# Study questions on a minibinder for a U-box domain-containing protein

The target is a U-box domain-containing protein from Mesangiospermae.

Target sequence: MVDKSGFVVNVLTSMAEARAALVEEGGIPVVVEILEVGSHRQKEIAVSILLQLCEDSVPYRTMVAREGAIPPLVALSQSGTSRAKQKAETLLQLLRQPRSASATALGTSVLSV

Starting binder sequence: NLIEAFIEKAKLLREALRGASPRERREYRHDIAELIVEALILLHDEDDEEIRKEIMKAVEEIIEEARKAVN

Structure prediction before any mutation:
Amino acid sequence: MVDKSGFVVNVLTSMAEARAALVEEGGIPVVVEILEVGSHRQKEIAVSILLQLCEDSVPYRTMVAREGAIPPLVALSQSGTSRAKQKAETLLQLLRQPRSASATALGTSVLSV
Amino acid sequence: NLIEAFIEKAKLLREALRGASPRERREYRHDIAELIVEALILLHDEDDEEIRKEIMKAVEEIIEEARKAVN
Repeated sequence: MVDKSGFVVNVLTSMAEARAALVEEGGIPVVVEILEVGSHRQKEIAVSILLQLCEDSVPYRTMVAREGAIPPLVALSQSGTSRAKQKAETLLQLLRQPRSASATALGTSVLSV
Repeated sequence: NLIEAFIEKAKLLREALRGASPRERREYRHDIAELIVEALILLHDEDDEEIRKEIMKAVEEIIEEARKAVN
């Protein structure tokens, strides 16, 4: 944990606020579009944004999946940079993880389509 | 320079939000979202603390203005 500097803590808090504001403004579709058509570097950053959103929020996982993020994440997990592949796999696991063991219990099959 | 262009774009959007009618505010949603994404991309790559602070300040000001304009 890095909390030795008030500046570092403030920046991390502000980034979390910026991500929340992004969602409020309907930004999840914007980030998913970058996953689809961005450069390799833009895609890596886009998956990082989505992963940060989804790590702490099950509702955001639902929103991200609903915007159609799973197909471009599968592609990124197969053809991205090493870091992008790792992040895409982690995010896919979160998106396929059942919140209440609902229809996503089928996530061990082709639910990502 | 990407950061200078970002700061200028953020300044213009912030000023536009300050004077925005409710209709104009709704029309700015996409611009706000794109600006926040651009900032997060820039922050991912930027190590200079003063530059990072400047980017985050611009974003925070936009968020504050956007939330004031919501009806």

Every structure and effect described here is computed by a structural model, not measured: likely, but unverified.

1. The first trial makes two changes on helix 2 of the starting binder, I32H + I36F. How does the pair fare? The predicted effect is strongly negative, so the starting design remains the best. Before the change, I32 packs on the target's E25, and I36 lies against the target's A18, A21 and L22. Afterwards the model finds no placement it trusts, so no new contacts can be read. Bulky phenylalanine may be too large beside two alanines, but the pair cannot be separated.

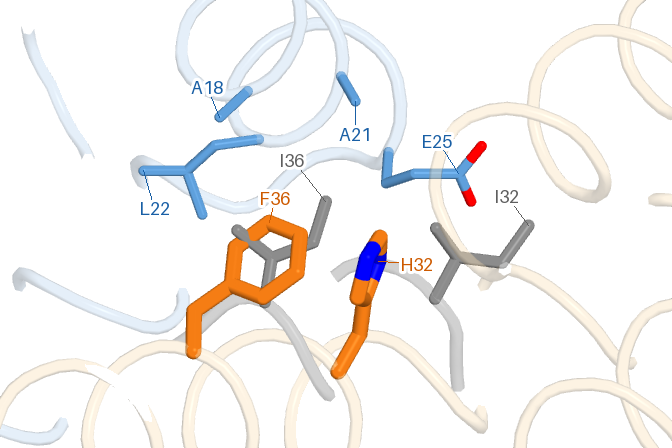
Close-up of I36F and I32H, with the old side chains gray, the new ones orange, and the target's A18, A21, L22 and E25 blue. The close-ups each come from a single predicted structure, whose polar contacts are dashed; some don't hold up in repeat predictions, and the text doesn't count them.

2. What if the binder's I41, also on helix 2, becomes a slightly smaller residue through I41V? Here too the predicted effect is strongly negative, and the change is dropped. I41 packs on the target's I45 in the best design so far; with valine, the modelled complex loses its reliable placement. Valine is one carbon shorter, so it probably fills the space beside I45 less well.

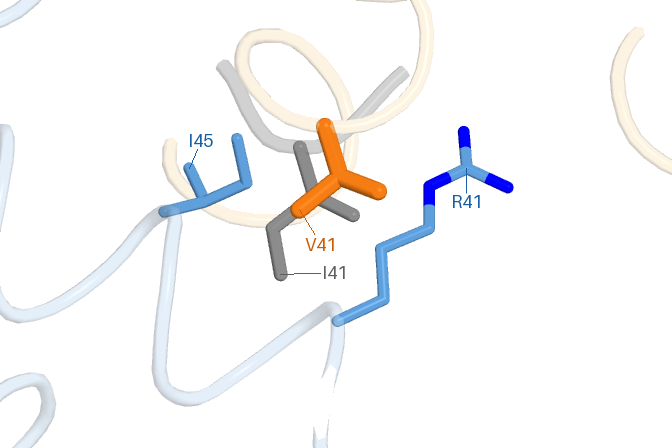
Close-up of I41V, with the target's R41 and I45.

3. Helix 3 of the binder carries E49. What does E49P do? The predicted effect is negative, though not strongly so, and the best design so far is unchanged. E49 rests against the target's F7, while P49 makes no lasting contact with the target. Proline's side chain is shorter and uncharged, so it probably reaches less far.

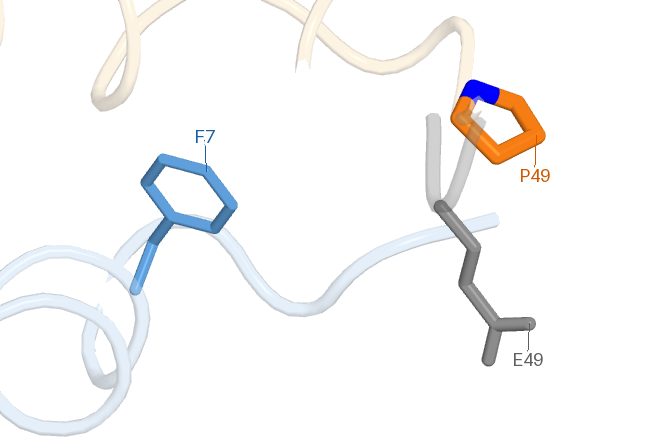
Close-up of E49P, with the target's F7.

4. Consider E34R on helix 2 together with M56A on helix 3. What is their joint effect? It is predicted to be strongly positive, and both changes are carried forward. Residue 34 only grazes the target's V30, before and after. At position 56, methionine packs on the target's S14, whereas alanine packs on V11. Nearby, the binder's L40 gains A18, R52 gains V11 and E60 now packs on S14, while R67 loses its salt bridge with E17. The smaller alanine may let the helices sit closer, but the trial does not show which change matters more.

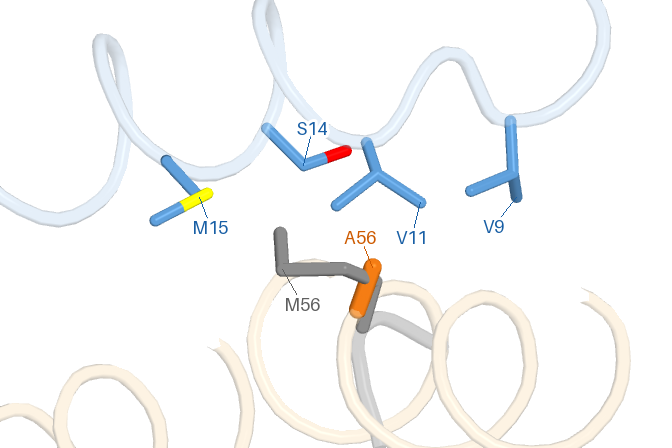
Close-up of M56A, with the target's V9, V11, S14 and M15.

5. The next trial enlarges one residue and removes a charge from another: V37F on helix 2 + R67Q on helix 3. What follows? The predicted effect is strongly negative, and neither change is kept. In the best design so far, V37 packs on the target's L22 and V30, and R67 forms a salt bridge with E24. The new complex has no dependable placement. Glutamine carries no charge to pair with E24, and phenylalanine may be too big for its site; either could contribute.

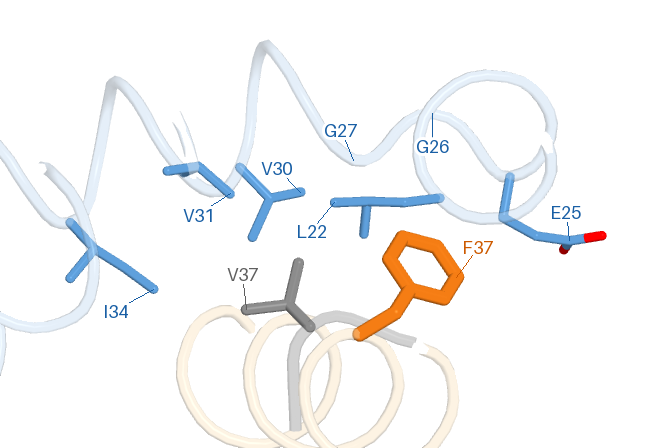
Close-up of V37F, with the target's L22, E25, G26, G27, V30, V31 and I34.

6. Now position 37 is tested alone, and in the other direction, with V37A. Does the smaller side chain help or hurt? The predicted effect is positive, and A37 joins the best design so far. Valine's packing on the target's L22 and V30 gives way to light touches on L22, V30 and I34, while the binder's D45 gains packing on R41. Having less contact at the changed residue is no drawback here, perhaps because a small side chain relieves crowding.

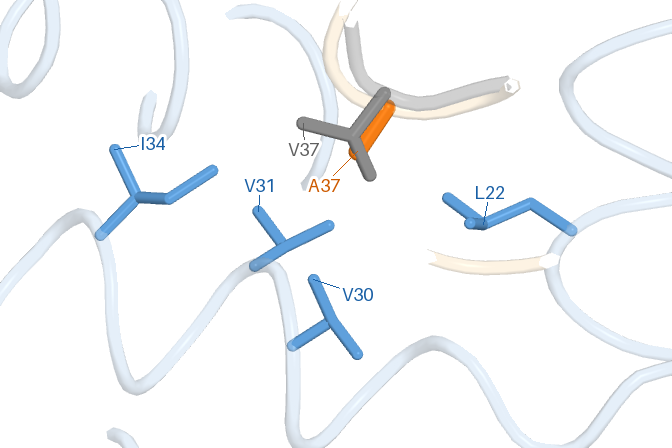
Close-up of V37A, with the target's L22, V30, V31 and I34.

7. Two leucines on helix 2 are altered together in L40V + L43M. What does the model make of them? Its prediction is a strongly negative effect, and the best design so far stands. L40 is surrounded by the target's M15, A18, R19 and I49, and L43 also packs on M15. With both replaced, the placement becomes unreliable. The shorter valine may leave part of L40's site unfilled, although this trial alone cannot rule out a contribution from M43.

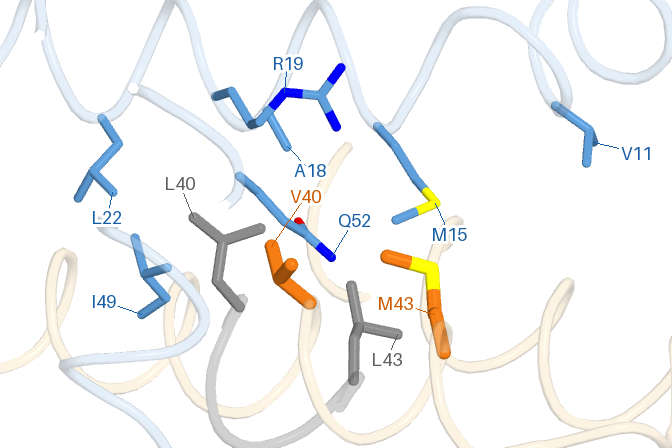
Close-up of L40V and L43M, with the target's V11, M15, A18, R19, L22, I49 and Q52.

8. What becomes of the best design so far under Y28R + H44Y, both on helix 2? The predicted effect is neutral, so the design is left as it was. Residue 28 has no steady contact with the target in either form. H44 packs on the target's M15 and I45; Y44 keeps these, adds S48, I49 and Q52, and forms hydrogen bonds with R19 and Q52. The contacts do not explain why this larger network brings no predicted gain.

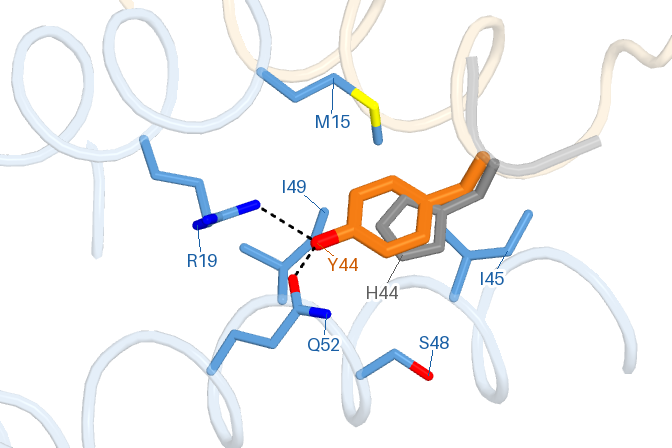
Close-up of H44Y, with the target's M15, R19, I45, S48, I49 and Q52.

9. Suppose R25 on helix 2 and E64 on helix 3 both lose their charge, through R25T + E64Q. What is the result? A strongly negative effect is predicted, and the changes are discarded. R25 forms a salt bridge with the target's E25, and T25 makes no steady contact. Residue 64 has none before or after. Elsewhere, the binder's D45 stops packing on R41, and E60 loses both its hydrogen bond to S14 and its packing there. Uncharged threonine cannot replace the salt bridge, which is probably part of the cost.

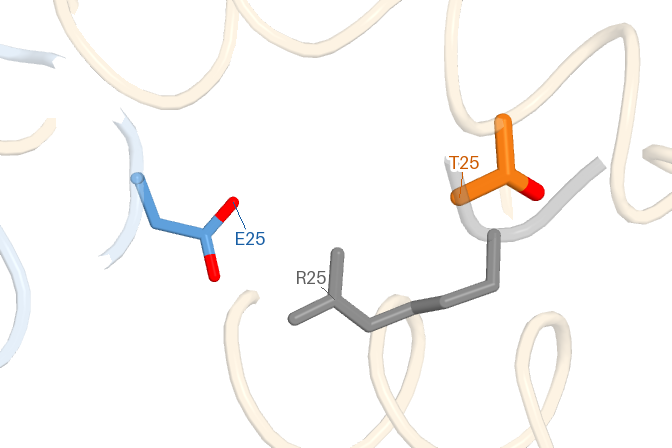
Close-up of R25T, with the target's E25.

10. I63 sits on helix 3. How does the long, charged side chain of I63R perform there? The predicted effect is strongly negative, and isoleucine stays. I63 packs on the target's A18 and A21. R63 keeps A21 and gains a salt bridge with E24, but loses A18. The binder's I36 also leaves A18, and its R29 loses a salt bridge with E25. A charge placed against small nonpolar residues probably costs more than the new salt bridge returns.

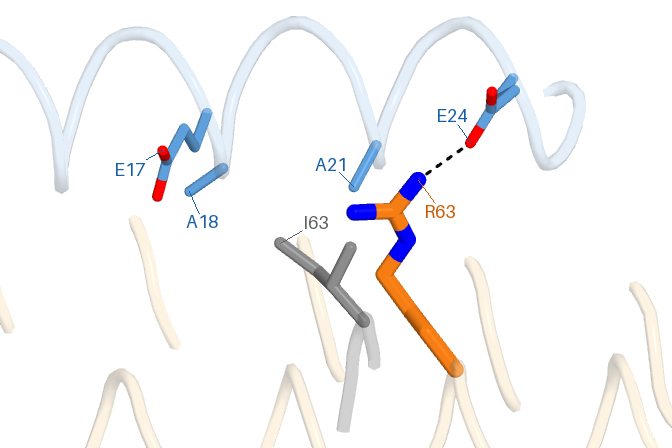
Close-up of I63R, with the target's E17, A18, A21 and E24.

11. Can L40V be judged without a companion change? Yes, and the predicted effect is strongly negative, leaving the best design so far in place. Leucine at 40 packs on the target's M15, A18, R19 and I49; with valine, the model cannot settle the complex with confidence. So this single change is enough to do the predicted damage, probably because valine is too small to fill the same space.

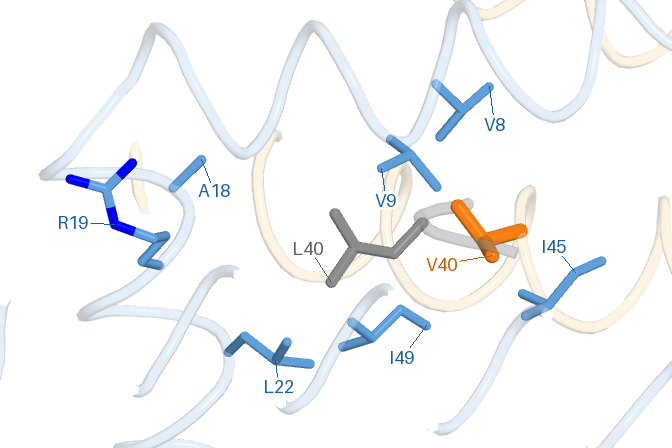
Close-up of L40V, with the target's V8, V9, A18, R19, L22, I45 and I49.

12. What if the same position takes an acidic residue, L40E? The predicted effect is strongly negative once more, and L40 is retained. The leucine's contacts with the target's M15, A18, R19 and I49 are replaced by no trustworthy arrangement. R19 could in principle attract a glutamate, but a charge among mostly nonpolar neighbors is probably unfavorable.

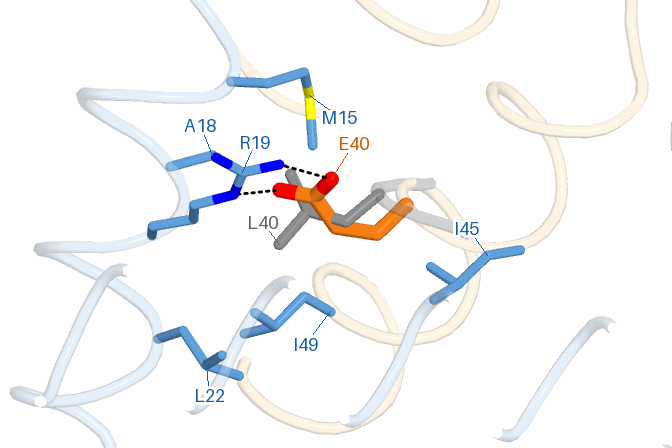
Close-up of L40E, with the target's M15, A18, R19, L22, I45 and I49.

13. A37L + L40I puts a larger residue at 37 and a leucine isomer at 40. How does the pair do? The prediction is strongly negative, and the best design so far does not change. L37 packs fully on the target's L22, V30 and I34, which A37 touches only lightly. I40 keeps A18, R19 and I49 but loses M15. The binder's R29 also loses a hydrogen bond to the backbone of E25, and D45 its packing on R41. Extra bulk at 37 may strain the fit, but I40 could equally be responsible.

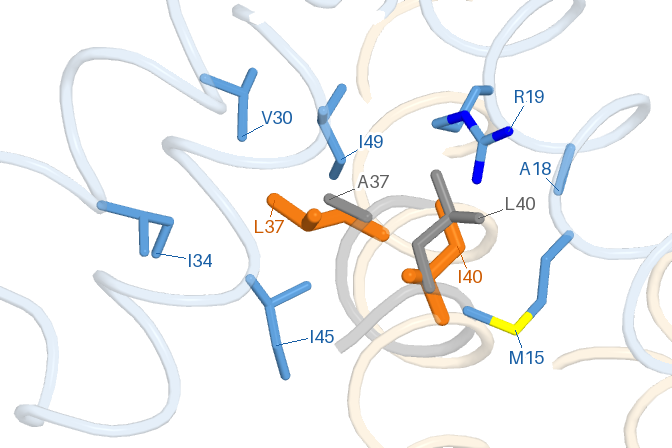
Close-up of L40I and A37L, with the target's M15, A18, R19, V30, I34, I45 and I49.

14. Would a large aromatic residue suit position 56 on helix 3? Under A56F, the predicted effect is strongly negative, so alanine remains. A56 packs on the target's V11; F56 packs on S14 instead, and the whole binder shifts. R52 then loses V11, E60 loses its hydrogen bond to S14, and D45 no longer packs on R41. Phenylalanine is probably too bulky for the space alanine occupies.

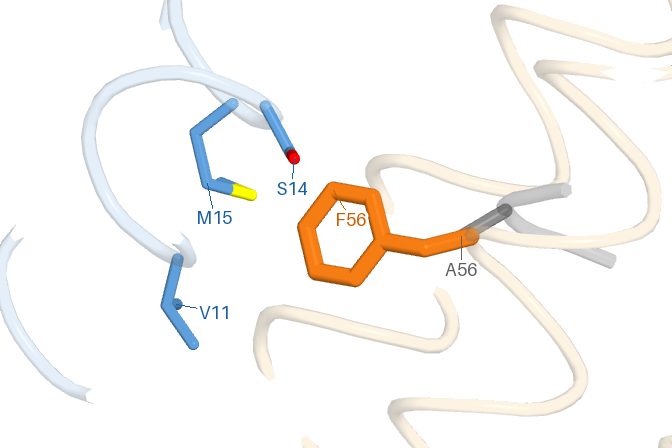
Close-up of A56F, with the target's V11, S14 and M15.

15. L43I + A56L pairs a subtle change on helix 2 with a moderate enlargement on helix 3. What is the outcome? The predicted effect is negative, and neither is adopted. I43 still packs on the target's M15, as L43 does. L56 reaches V11, S14 and M15, where A56 reaches only V11, yet the binder's L40 loses M15 and A18. The larger residue at 56 may be displacing L40, though the trial does not isolate it.

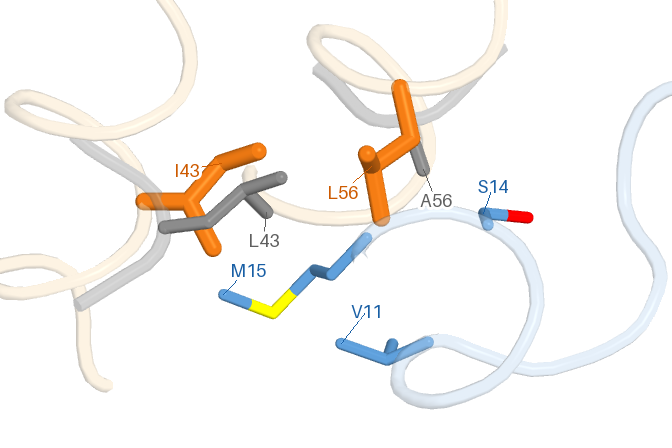
Close-up of A56L and L43I, with the target's V11, S14 and M15.

16. D45E lengthens an acidic side chain on helix 2 while keeping its charge. Does that matter? The predicted effect is negative, and aspartate stays. Both residues pack on the target's R41 and form a salt bridge with it, and E45 also packs on I45. The one listed loss is R29's hydrogen bond to the backbone of E25. These contacts do not clearly explain the result.

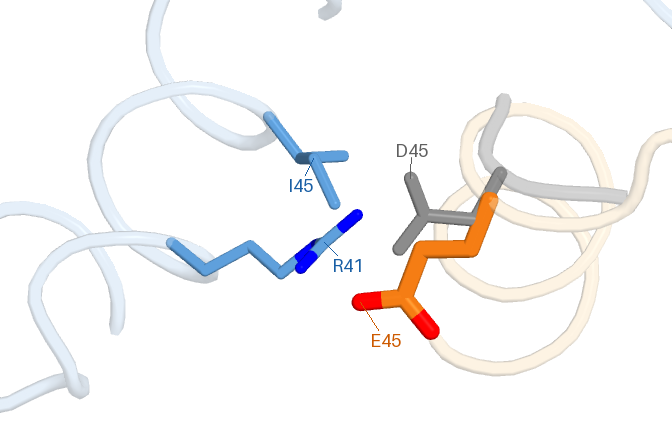
Close-up of D45E, with the target's R41 and I45.

17. What happens when I36V trims one helix 2 residue and D45L removes the charge of another? The predicted effect is strongly negative, and both are rejected. I36 packs on the target's A18, A21 and L22, while D45 packs on R41 and forms a salt bridge with it. The changed complex has no placement worth trusting. Leucine cannot form that salt bridge, which may contribute, but the share of each change is unknown.

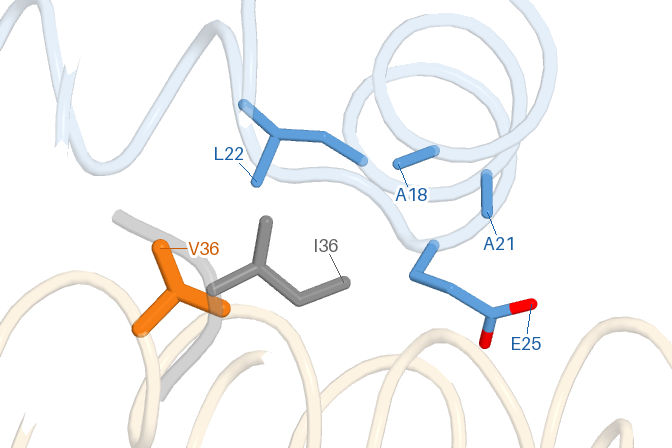
Close-up of I36V, with the target's A18, A21, L22 and E25.

18. E60 on helix 3 lies near the target's E17, a residue of like charge. Does replacing it by E60F help? No: the predicted effect is strongly negative, and E60 is kept. Glutamate forms a hydrogen bond to the target's S14 and packs on it. With phenylalanine the model loses a confident placement. The nonpolar ring cannot make that hydrogen bond, which probably outweighs any relief from the nearby like charge.

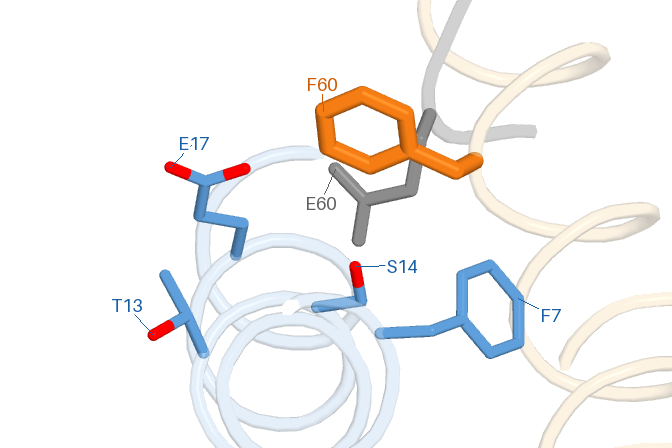
Close-up of E60F, with the target's F7, T13, S14 and E17.

19. R34K on helix 2 + K53Q on helix 3 makes two modest swaps. How do they score together? The predicted effect is strongly negative, and the best design so far is retained. R34 packs on the target's V30 and forms a salt bridge with E33; K34 only brushes V30. Q53 packs on V9 and hydrogen-bonds to its backbone, where K53 had only light contact. Meanwhile, the binder's D45 loses both its packing on R41 and its salt bridge with it. Lysine keeps the positive charge, so charge alone does not explain the result.

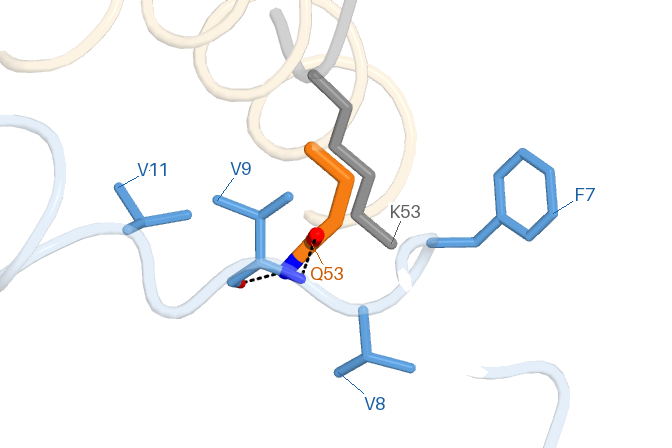
Close-up of K53Q, with the target's F7, V8, V9 and V11.

The overall best is the starting design with E34R + V37A + M56A, and its predicted effect relative to the start is strongly positive.

Final binder sequence: NLIEAFIEKAKLLREALRGASPRERREYRHDIARLIAEALILLHDEDDEEIRKEIAKAVEEIIEEARKAVN

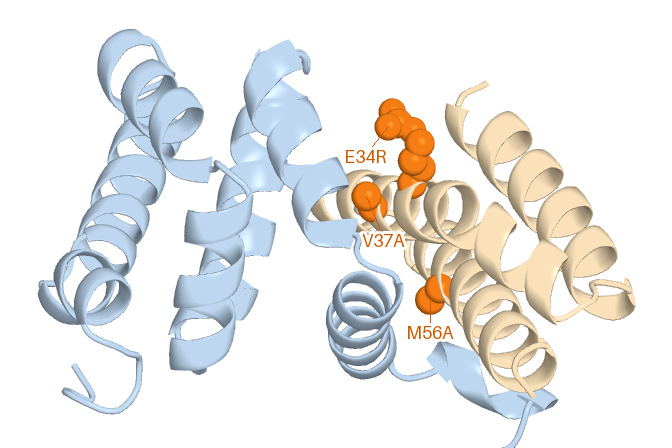
The whole final complex, with the target pale blue, the binder pale orange, and the side chains that differ from the start shown as orange spheres.

What does this target want from a binder? The predictions favor a nonpolar core with charged residues around it. L40 is the clearest case: valine and glutamate each fail alone, and isoleucine fares no better in a pair, so leucine should stay against M15, A18, R19 and I49. I41 should remain isoleucine beside I45, and I63 should remain nonpolar against A18 and A21. I36 probably belongs with them, although it was changed only in pairs.

Small side chains are favored at 37 and 56. Alanine at 37 is supported by a trial of its own; at 56 it arrived with E34R, but phenylalanine alone is strongly unfavorable there. Around the core, the predictions favor keeping E60 by S14 and D45 by R41, where even glutamate is less favorable. R25 opposite E25, R34 opposite E33 and R67 opposite E17 and E24 also look worth keeping, with less certainty because their changes came in pairs.

What to avoid is bulk at 37 or 56, charge at 40 or 63, and trimming at 40 or 41. Added contacts are also a poor guide by themselves: several changes gain them with no predicted benefit.